Scientist: An isoleucine on a target strand meets both the framework and the binding loops of this nanobody. The target is large ribosomal subunit protein uL24, from the Terrabacteria group.

Its sequence is: MAARVKREDTVQVVRGRDKGKRGTVQQVDRREGVALVEGVNIVKKHVRAGQQTARQAGIISMETPIALSKLMPVCPSCDRPVRVGIKALQDGTKSRVCKRCGEMLS

The starting nanobody is: QVQLVESGGGMVQPGGSLRLSCAASGFTFDRYSMSWVRRAPGKGPEWVSTIGYNGGLRNYADSVKGRFTISRDNAKNTLYLQMNSLKPEDTALYYCAAINPFSGETHWGQGTQVTVSS

Modelled complex:
Amino acid sequence: MAARVKREDTVQVVRGRDKGKRGTVQQVDRREGVALVEGVNIVKKHVRAGQQTARQAGIISMETPIALSKLMPVCPSCDRPVRVGIKALQDGTKSRVCKRCGEMLS
Amino acid sequence: QVQLVESGGGMVQPGGSLRLSCAASGFTFDRYSMSWVRRAPGKGPEWVSTIGYNGGLRNYADSVKGRFTISRDNAKNTLYLQMNSLKPEDTALYYCAAINPFSGETHWGQGTQVTVSS
Repeated sequence: MAARVKREDTVQVVRGRDKGKRGTVQQVDRREGVALVEGVNIVKKHVRAGQQTARQAGIISMETPIALSKLMPVCPSCDRPVRVGIKALQDGTKSRVCKRCGEMLS
Repeated sequence: QVQLVESGGGMVQPGGSLRLSCAASGFTFDRYSMSWVRRAPGKGPEWVSTIGYNGGLRNYADSVKGRFTISRDNAKNTLYLQMNSLKPEDTALYYCAAINPFSGETHWGQGTQVTVSS
């Protein structure tokens, strides 16, 4: 079965803290059921530069993995998060389709 | 053995440019997000920029947006920071860091000095 969410998709967060945010999928880890999405699930991590006890902790801003179950692909024609169907093409390949409007997703 | 080695620092006049490099070894570079962090004299560490594993997730601190560009070459296991329009307040020791986005495991370099003065 073709994957519901793929690298380079525009997705919307449909559940959780970042609900409503959109971003481009950069990496999908299907084994763990997560993805890294631009601008989504950004955390600020306190990190130290070296082992010095007197140094102030640094803060790094970075995207962290978000569960695939919290994401839906955005259909470019509908401009909304949609459920995905599968359409068999005449050449025997399969494509994802928007279940709302029927347009193919890449 | 994990190593991150920064280079490319030096002295430059205000308005000048420098390109920093960070050479990585001993870990799977293309699985790590990479960051630049700087420490100015008399100040704590300041995050500068982060780039995702394939270069698509680029973020910058407001103080450097439009002047600095982060990039990476995964074939050469190297992180870069192009610094343009440098200001005296950019004077700092610049560190690279590698962060596994899934585990949080972090590796740090030793830093390279950038000095911007007349």

Colleague: That is the target's Ile60, numbering sequentially along each chain rather than by an antibody scheme. All the structures and binding effects we discuss are computed, and none is measured.

Scientist: The binder's Phe102, in CDR3, rests against the target's Gln27, Asp29, Val34, Leu36 and Pro65. How does predicted affinity change on editing phenylalanine 102 to tryptophan?

Colleague: It holds steady, so the starting design remains the current lead. Tryptophan touches the same residues, while the binder's Tyr53 loses a hydrogen bond to the target's Gln26 backbone. Phenylalanine apparently covers this patch well enough.

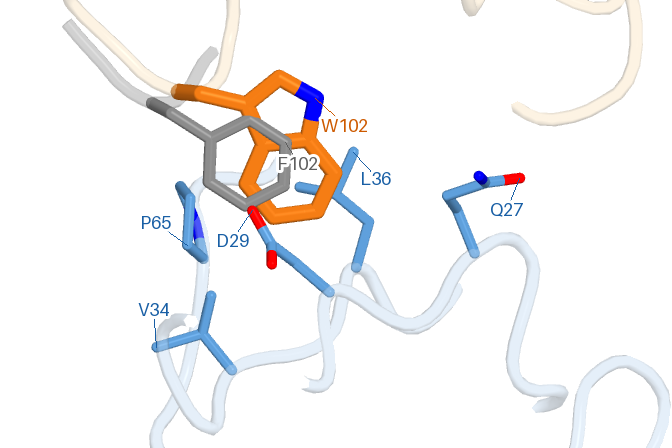
Phenylalanine 102 to tryptophan, with the old side chain gray, the new one orange, and target residues Gln27, Asp29, Val34, Leu36 and Pro65 blue. The close-ups each come from a single predicted structure, whose polar contacts are dashed; some don't hold up in repeat predictions, and the text doesn't count them.

Scientist: Gly104 in CDR3 only grazes the target's Lys45. Would binding suffer on changing glycine 104 to glutamine?

Colleague: No, it is predicted to stay about the same, and glycine stays. Glutamine forms a hydrogen bond to Lys45, but tying down flexible, well-hydrated side chains may cost as much as the bond returns.

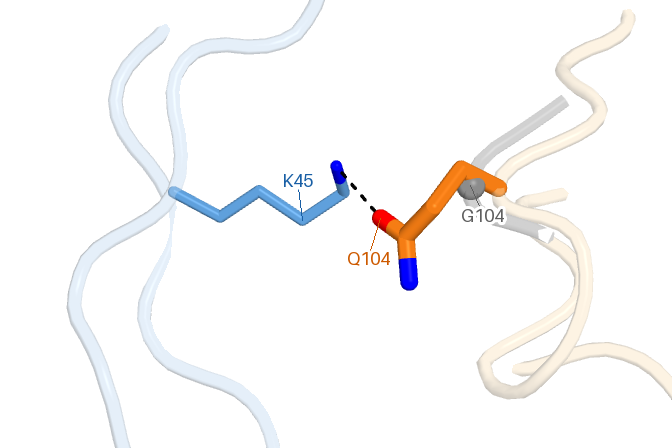
Glycine 104 to glutamine, beside the target's Lys45.

Scientist: Ile99 in CDR3 lies against the target's Ile60 and Met62. Does isoleucine 99 to arginine gain affinity?

Colleague: No, it reduces predicted affinity and is dropped. The candidate has no reliable modelled arrangement, so its contacts are unknown. A charged group is probably costly to bury against these nonpolar side chains.

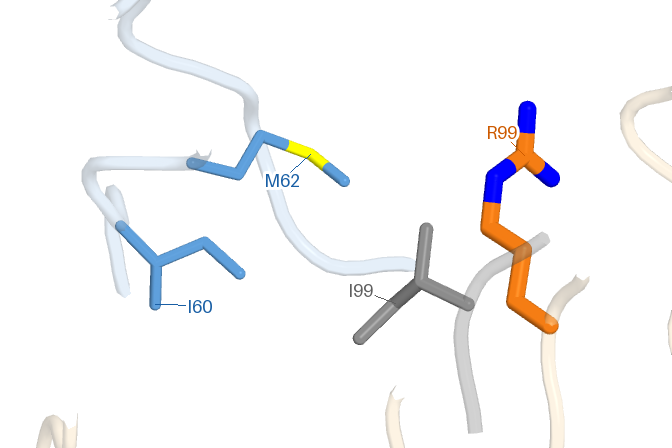
Isoleucine 99 to arginine, with the target's Ile60 and Met62.

Scientist: Leu57 in CDR2 touches the target's Glu63. Which binds more tightly, the current lead or a candidate changing leucine 57 to histidine?

Colleague: The histidine candidate, by prediction, and it becomes the current lead. His57 keeps the Glu63 contact, reaches the target's Gly39 and Ile42, and hydrogen bonds through its backbone to Glu38. The binder's Tyr95 also meets the target's Arg55. A flat ring may fit this surface better than branched leucine.

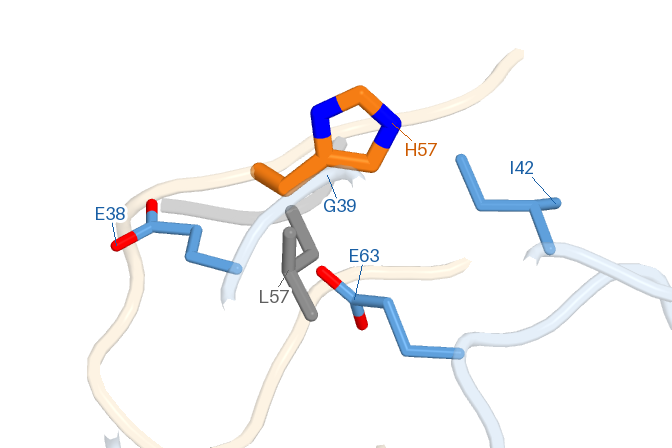
Leucine 57 to histidine, with the old binder laid onto the new pose, near the target's Glu38, Gly39, Ile42 and Glu63.

Scientist: Asn54 in CDR2 touches and hydrogen bonds to the target's Gln26, and Thr106 in CDR3 leans on the target's Val47. Together, do asparagine 54 to serine and threonine 106 to serine weaken or strengthen the association?

Colleague: They strengthen the predicted association, and both carry forward. Ser54 keeps the Gln26 bond with less packing, while Ser106 trades the Val47 contact for a hydrogen bond to the target's Arg48 backbone. Small hydroxyl side chains may settle more easily here, but neither edit can be credited alone.

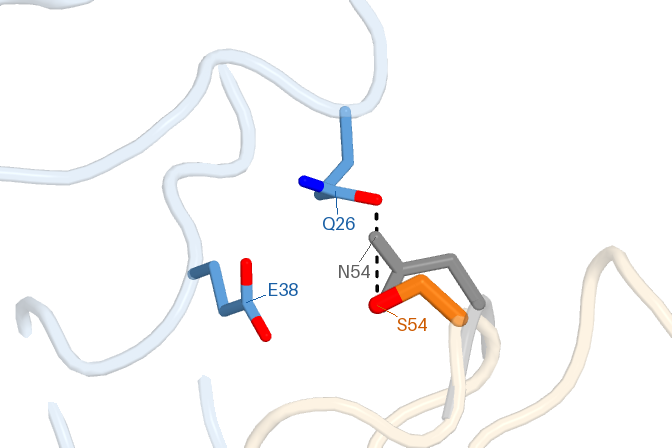
Asparagine 54 to serine, with the target's Gln26 and Glu38.

Scientist: Gly56 in CDR2 just brushes the target's Glu38. In which direction does glycine 56 to arginine push binding?

Colleague: Downward, in the prediction, so glycine stays. Arg56 lies against Glu38 and bonds to it through its own backbone. The binder's Ser54 and His57 also gain contacts with Glu38, while its Tyr53 loses the bond to the Gln26 backbone. The long side chain may disturb the loop, though the contacts do not settle this.

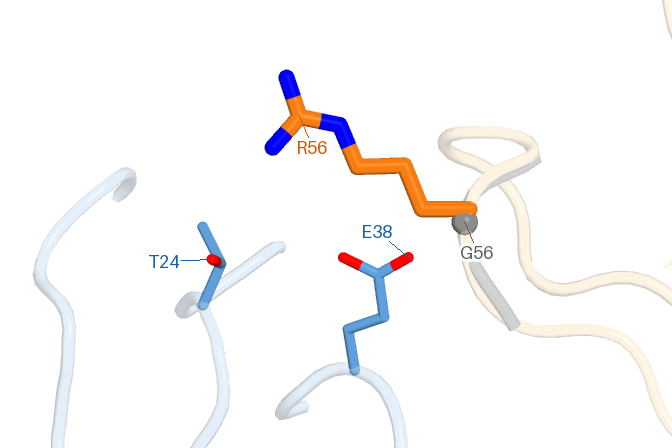
Glycine 56 to arginine, near the target's Thr24 and Glu38.

Scientist: Ala97, at the base of CDR3, makes only faint contact with the target's Ile60. What happens to predicted affinity with alanine 97 to methionine?

Colleague: It falls sharply, and alanine is retained. No dependable structure emerges for the complex. My inference is that methionine needs more room than exists beside Ile60.

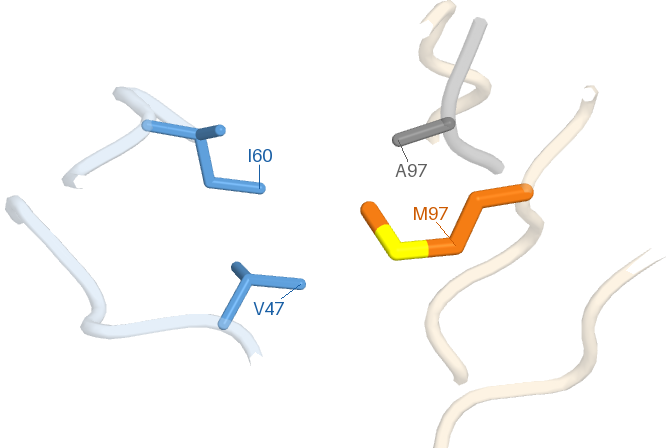
Alanine 97 to methionine, with the target's Val47 and Ile60.

Scientist: The binder's His57 touches the target's Gly39, Ile42 and Glu63, with a backbone bond to Glu38. Would histidine 57 to tyrosine hurt binding?

Colleague: No, predicted binding improves, making this the current lead. Tyr57 keeps the Glu38 bond and the Ile42 and Glu63 contacts, but leaves Gly39. The binder's Tyr53 loses hydrogen bonds to the target's Gln26 and Gln27 backbones, and its Ser54 loses the Gln26 bond. The larger ring may cover Ile42 better, but the contacts alone do not explain the gain.

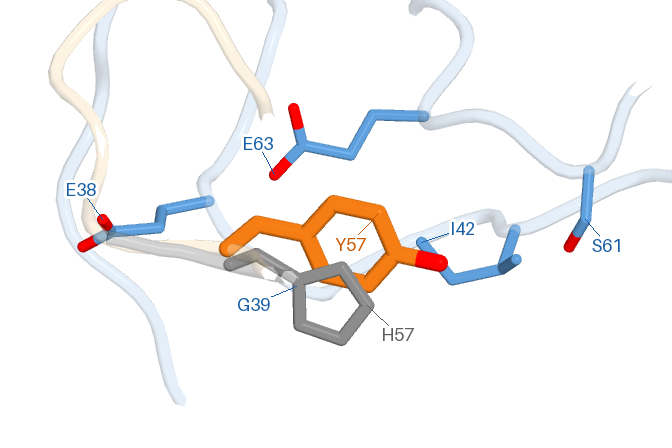
Histidine 57 to tyrosine, among the target's Glu38, Gly39, Ile42, Ser61 and Glu63.

Scientist: Arg31 in CDR1 hydrogen bonds to the target's Gln27, and the binder's Tyr57 sits on Ile42 and Glu63. Is arginine 31 to glutamate, combined with tyrosine 57 to alanine, a gain for affinity?

Colleague: No, the pair greatly reduces predicted affinity, and neither edit is kept. Glu31 has no lasting target contact. Ala57 keeps the backbone bond and touches Glu38 and Glu63, but misses Ile42, while the binder's Tyr53 regains its Gln26 backbone bond. Losing the ring, losing arginine's bond, or both could be responsible.

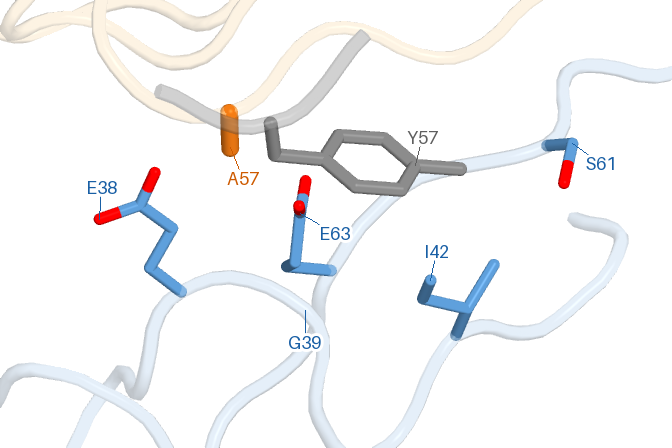
Tyrosine 57 to alanine, with the target's Glu38, Gly39, Ile42, Ser61 and Glu63.

Scientist: Ser35 in CDR1 sits against the target's Ile60. Compare serine 35 to phenylalanine with the current lead: which binds more tightly?

Colleague: The current lead is predicted to, so it stands. Phe35 touches the target's Val47 and Ile60, and the binder's Ser54 regains its Gln26 bond, but framework residues Val37 and Trp108 lose contact with Ile60. The ring seems to displace existing packing.

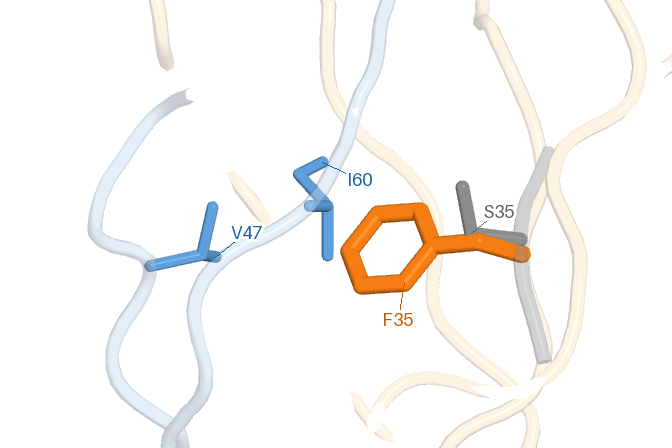
Serine 35 to phenylalanine, beside the target's Val47 and Ile60.

Scientist: Pro101 in CDR3 rests on the target's Leu36. Does proline 101 to lysine weaken or strengthen the association?

Colleague: It weakens the predicted association severely, so proline stays. This candidate cannot be placed on the target with confidence. Proline may brace the loop beside the binder's Phe102, whereas lysine adds flexibility and brings a charge to a nonpolar contact.

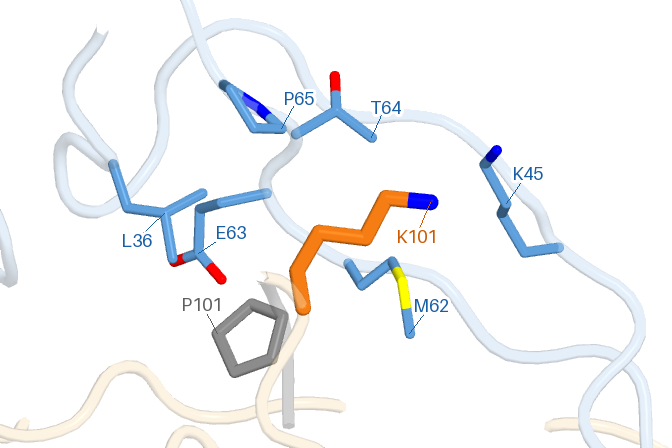
Proline 101 to lysine, with target residues including Leu36, Lys45, Met62 and Pro65.

Scientist: The binder's Ser106 hydrogen bonds to the target's Arg48 backbone. Which way does serine 106 to valine move binding?

Colleague: Downward, as modelled, and serine is kept. Valine touches the target's Val47 but has no hydroxyl for that bond. The binder's Ile99 also loses contact with Val47, and its Trp108 with Ile60. Threonine likewise leans on Val47 without the bond, so a branched side chain may sit less favorably here.

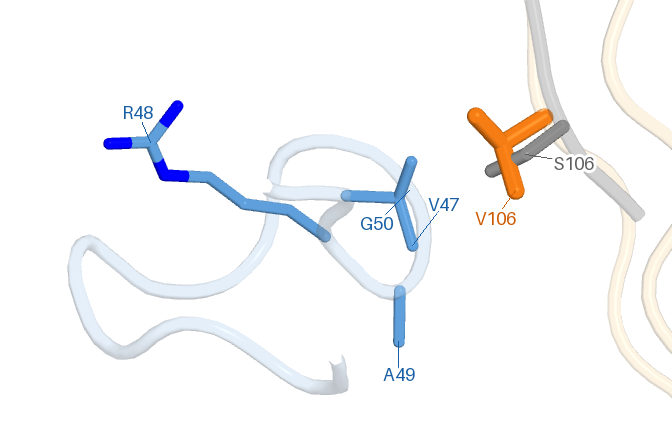
Serine 106 to valine, alongside the target's Val47, Arg48, Ala49 and Gly50.

Scientist: Tyr53 in CDR2 now lies against the target's Leu36. Describe the change in predicted affinity from tyrosine 53 to leucine.

Colleague: It rises, and this candidate becomes the current lead. Leu53 also touches Leu36, so the contacts offer no clear explanation. With tyrosine's hydrogen bonds already gone, a smaller nonpolar side chain may fit more comfortably.

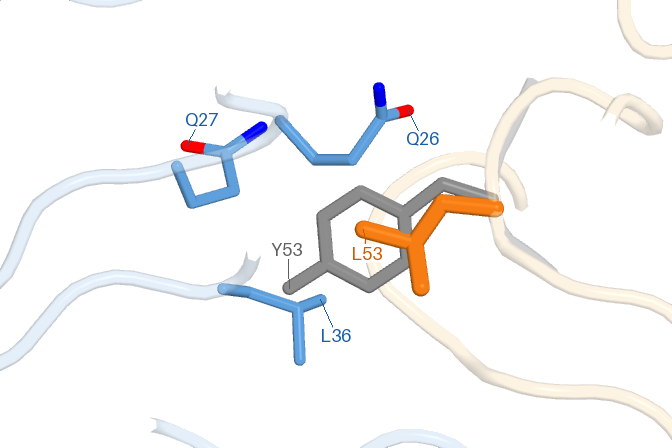
Tyrosine 53 to leucine, near the target's Gln26, Gln27 and Leu36.

Scientist: The binder's Gly56 now makes a backbone hydrogen bond to the target's Glu38. Would binding suffer with glycine 56 to alanine?

Colleague: No, it is expected to hold steady, and the current lead is unchanged. Alanine rests against Glu38 in place of that bond. The position seems to tolerate a methyl group better than arginine's long, charged side chain.

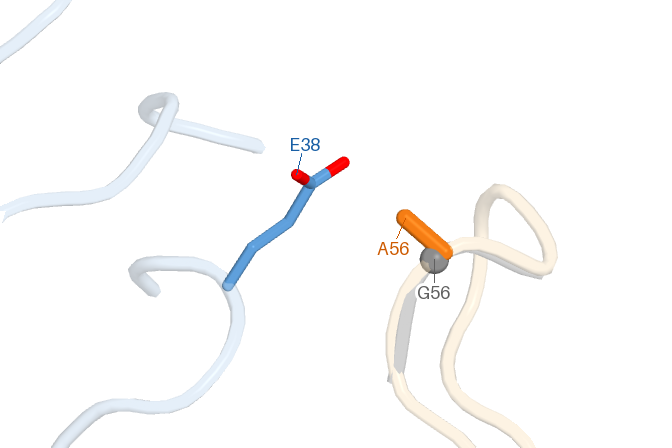
Glycine 56 to alanine, beside the target's Glu38.

Scientist: Glu105 in CDR3 has no persistent contact with the target. Does glutamate 105 to arginine gain affinity?

Colleague: No, predicted affinity is essentially unchanged, and glutamate stays. Arginine finds no steady partner either, which probably explains why reversing the charge matters so little.

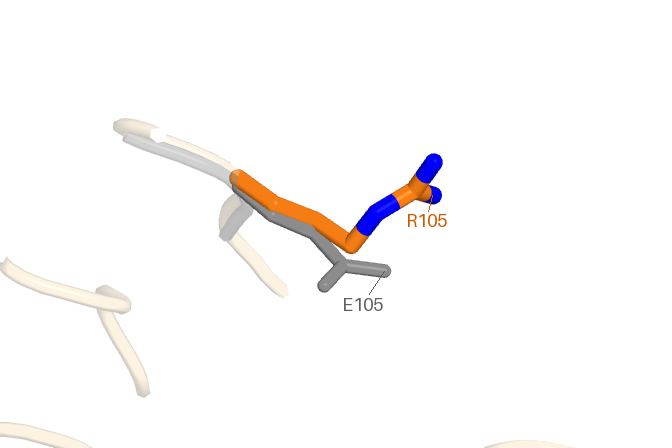
Glutamate 105 to arginine, with no target residue close enough to be drawn.

Scientist: Ser33 in CDR1 lightly touches the target's Met62. Which binds more tightly, a candidate changing serine 33 to tryptophan or the current lead?

Colleague: The current lead, by a wide predicted margin, so serine remains. The candidate yields no trustworthy pose. Tryptophan is probably too bulky for the space beside Met62.

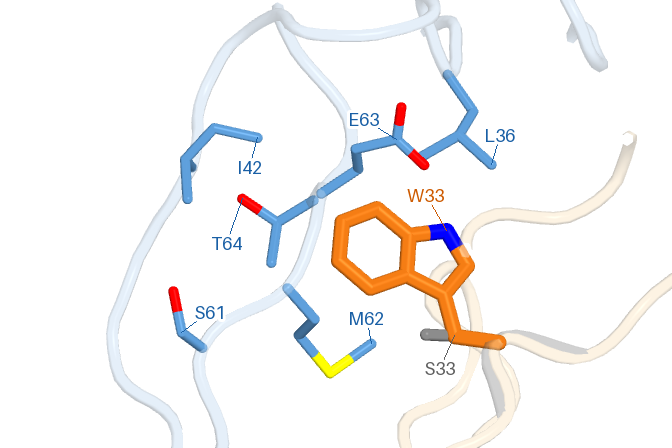
Serine 33 to tryptophan, with the candidate laid onto the earlier design's pose, near target residues including Leu36, Ile42 and Met62.

Scientist: Which design comes out best overall?

Colleague: The one carrying tyrosine 53 to leucine, asparagine 54 to serine, leucine 57 to tyrosine and threonine 106 to serine. Its predicted binding is far better than the starting design's, and its interface is modelled with confidence.

Its sequence is: QVQLVESGGGMVQPGGSLRLSCAASGFTFDRYSMSWVRRAPGKGPEWVSTIGLSGGYRNYADSVKGRFTISRDNAKNTLYLQMNSLKPEDTALYYCAAINPFSGESHWGQGTQVTVSS

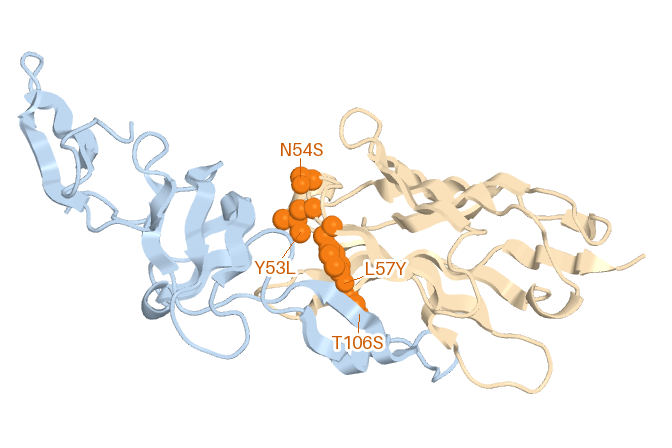
The whole final complex, with the target pale blue, the binder pale orange, and side chains that differ from the start as orange spheres.

Scientist: What does this target want from a binder?

Colleague: The predictions favor close, largely nonpolar packing around its Val47, Ile60 and Met62. The binder's Ile99 touches all of these, and framework residues Val37, Trp47 and Trp108 join it around Ile60. The target's Leu36 takes the binder's Leu53, Pro101 and Phe102, with no benefit from tryptophan at 102. At binder position 57 they favor a ring against the target's Ile42 and Glu63, with tyrosine the best of those tried.

Small polar binder residues supply hydrogen bonds in the final model: Thr50 to the target's Ser61 backbone, Ser54 to its Gln26 and Glu38, and Ser106 to its Arg48 backbone. The binder's Gly56 also bonds to Glu38 through its own backbone.

The predictions favor keeping binder positions 33, 35, 56 and 97 small, and avoiding arginine at 99, lysine at 101, valine at 106, and glutamate at 31 paired with alanine at 57. An added hydrogen bond at 104 or a reversed charge at 105 brings no predicted advantage.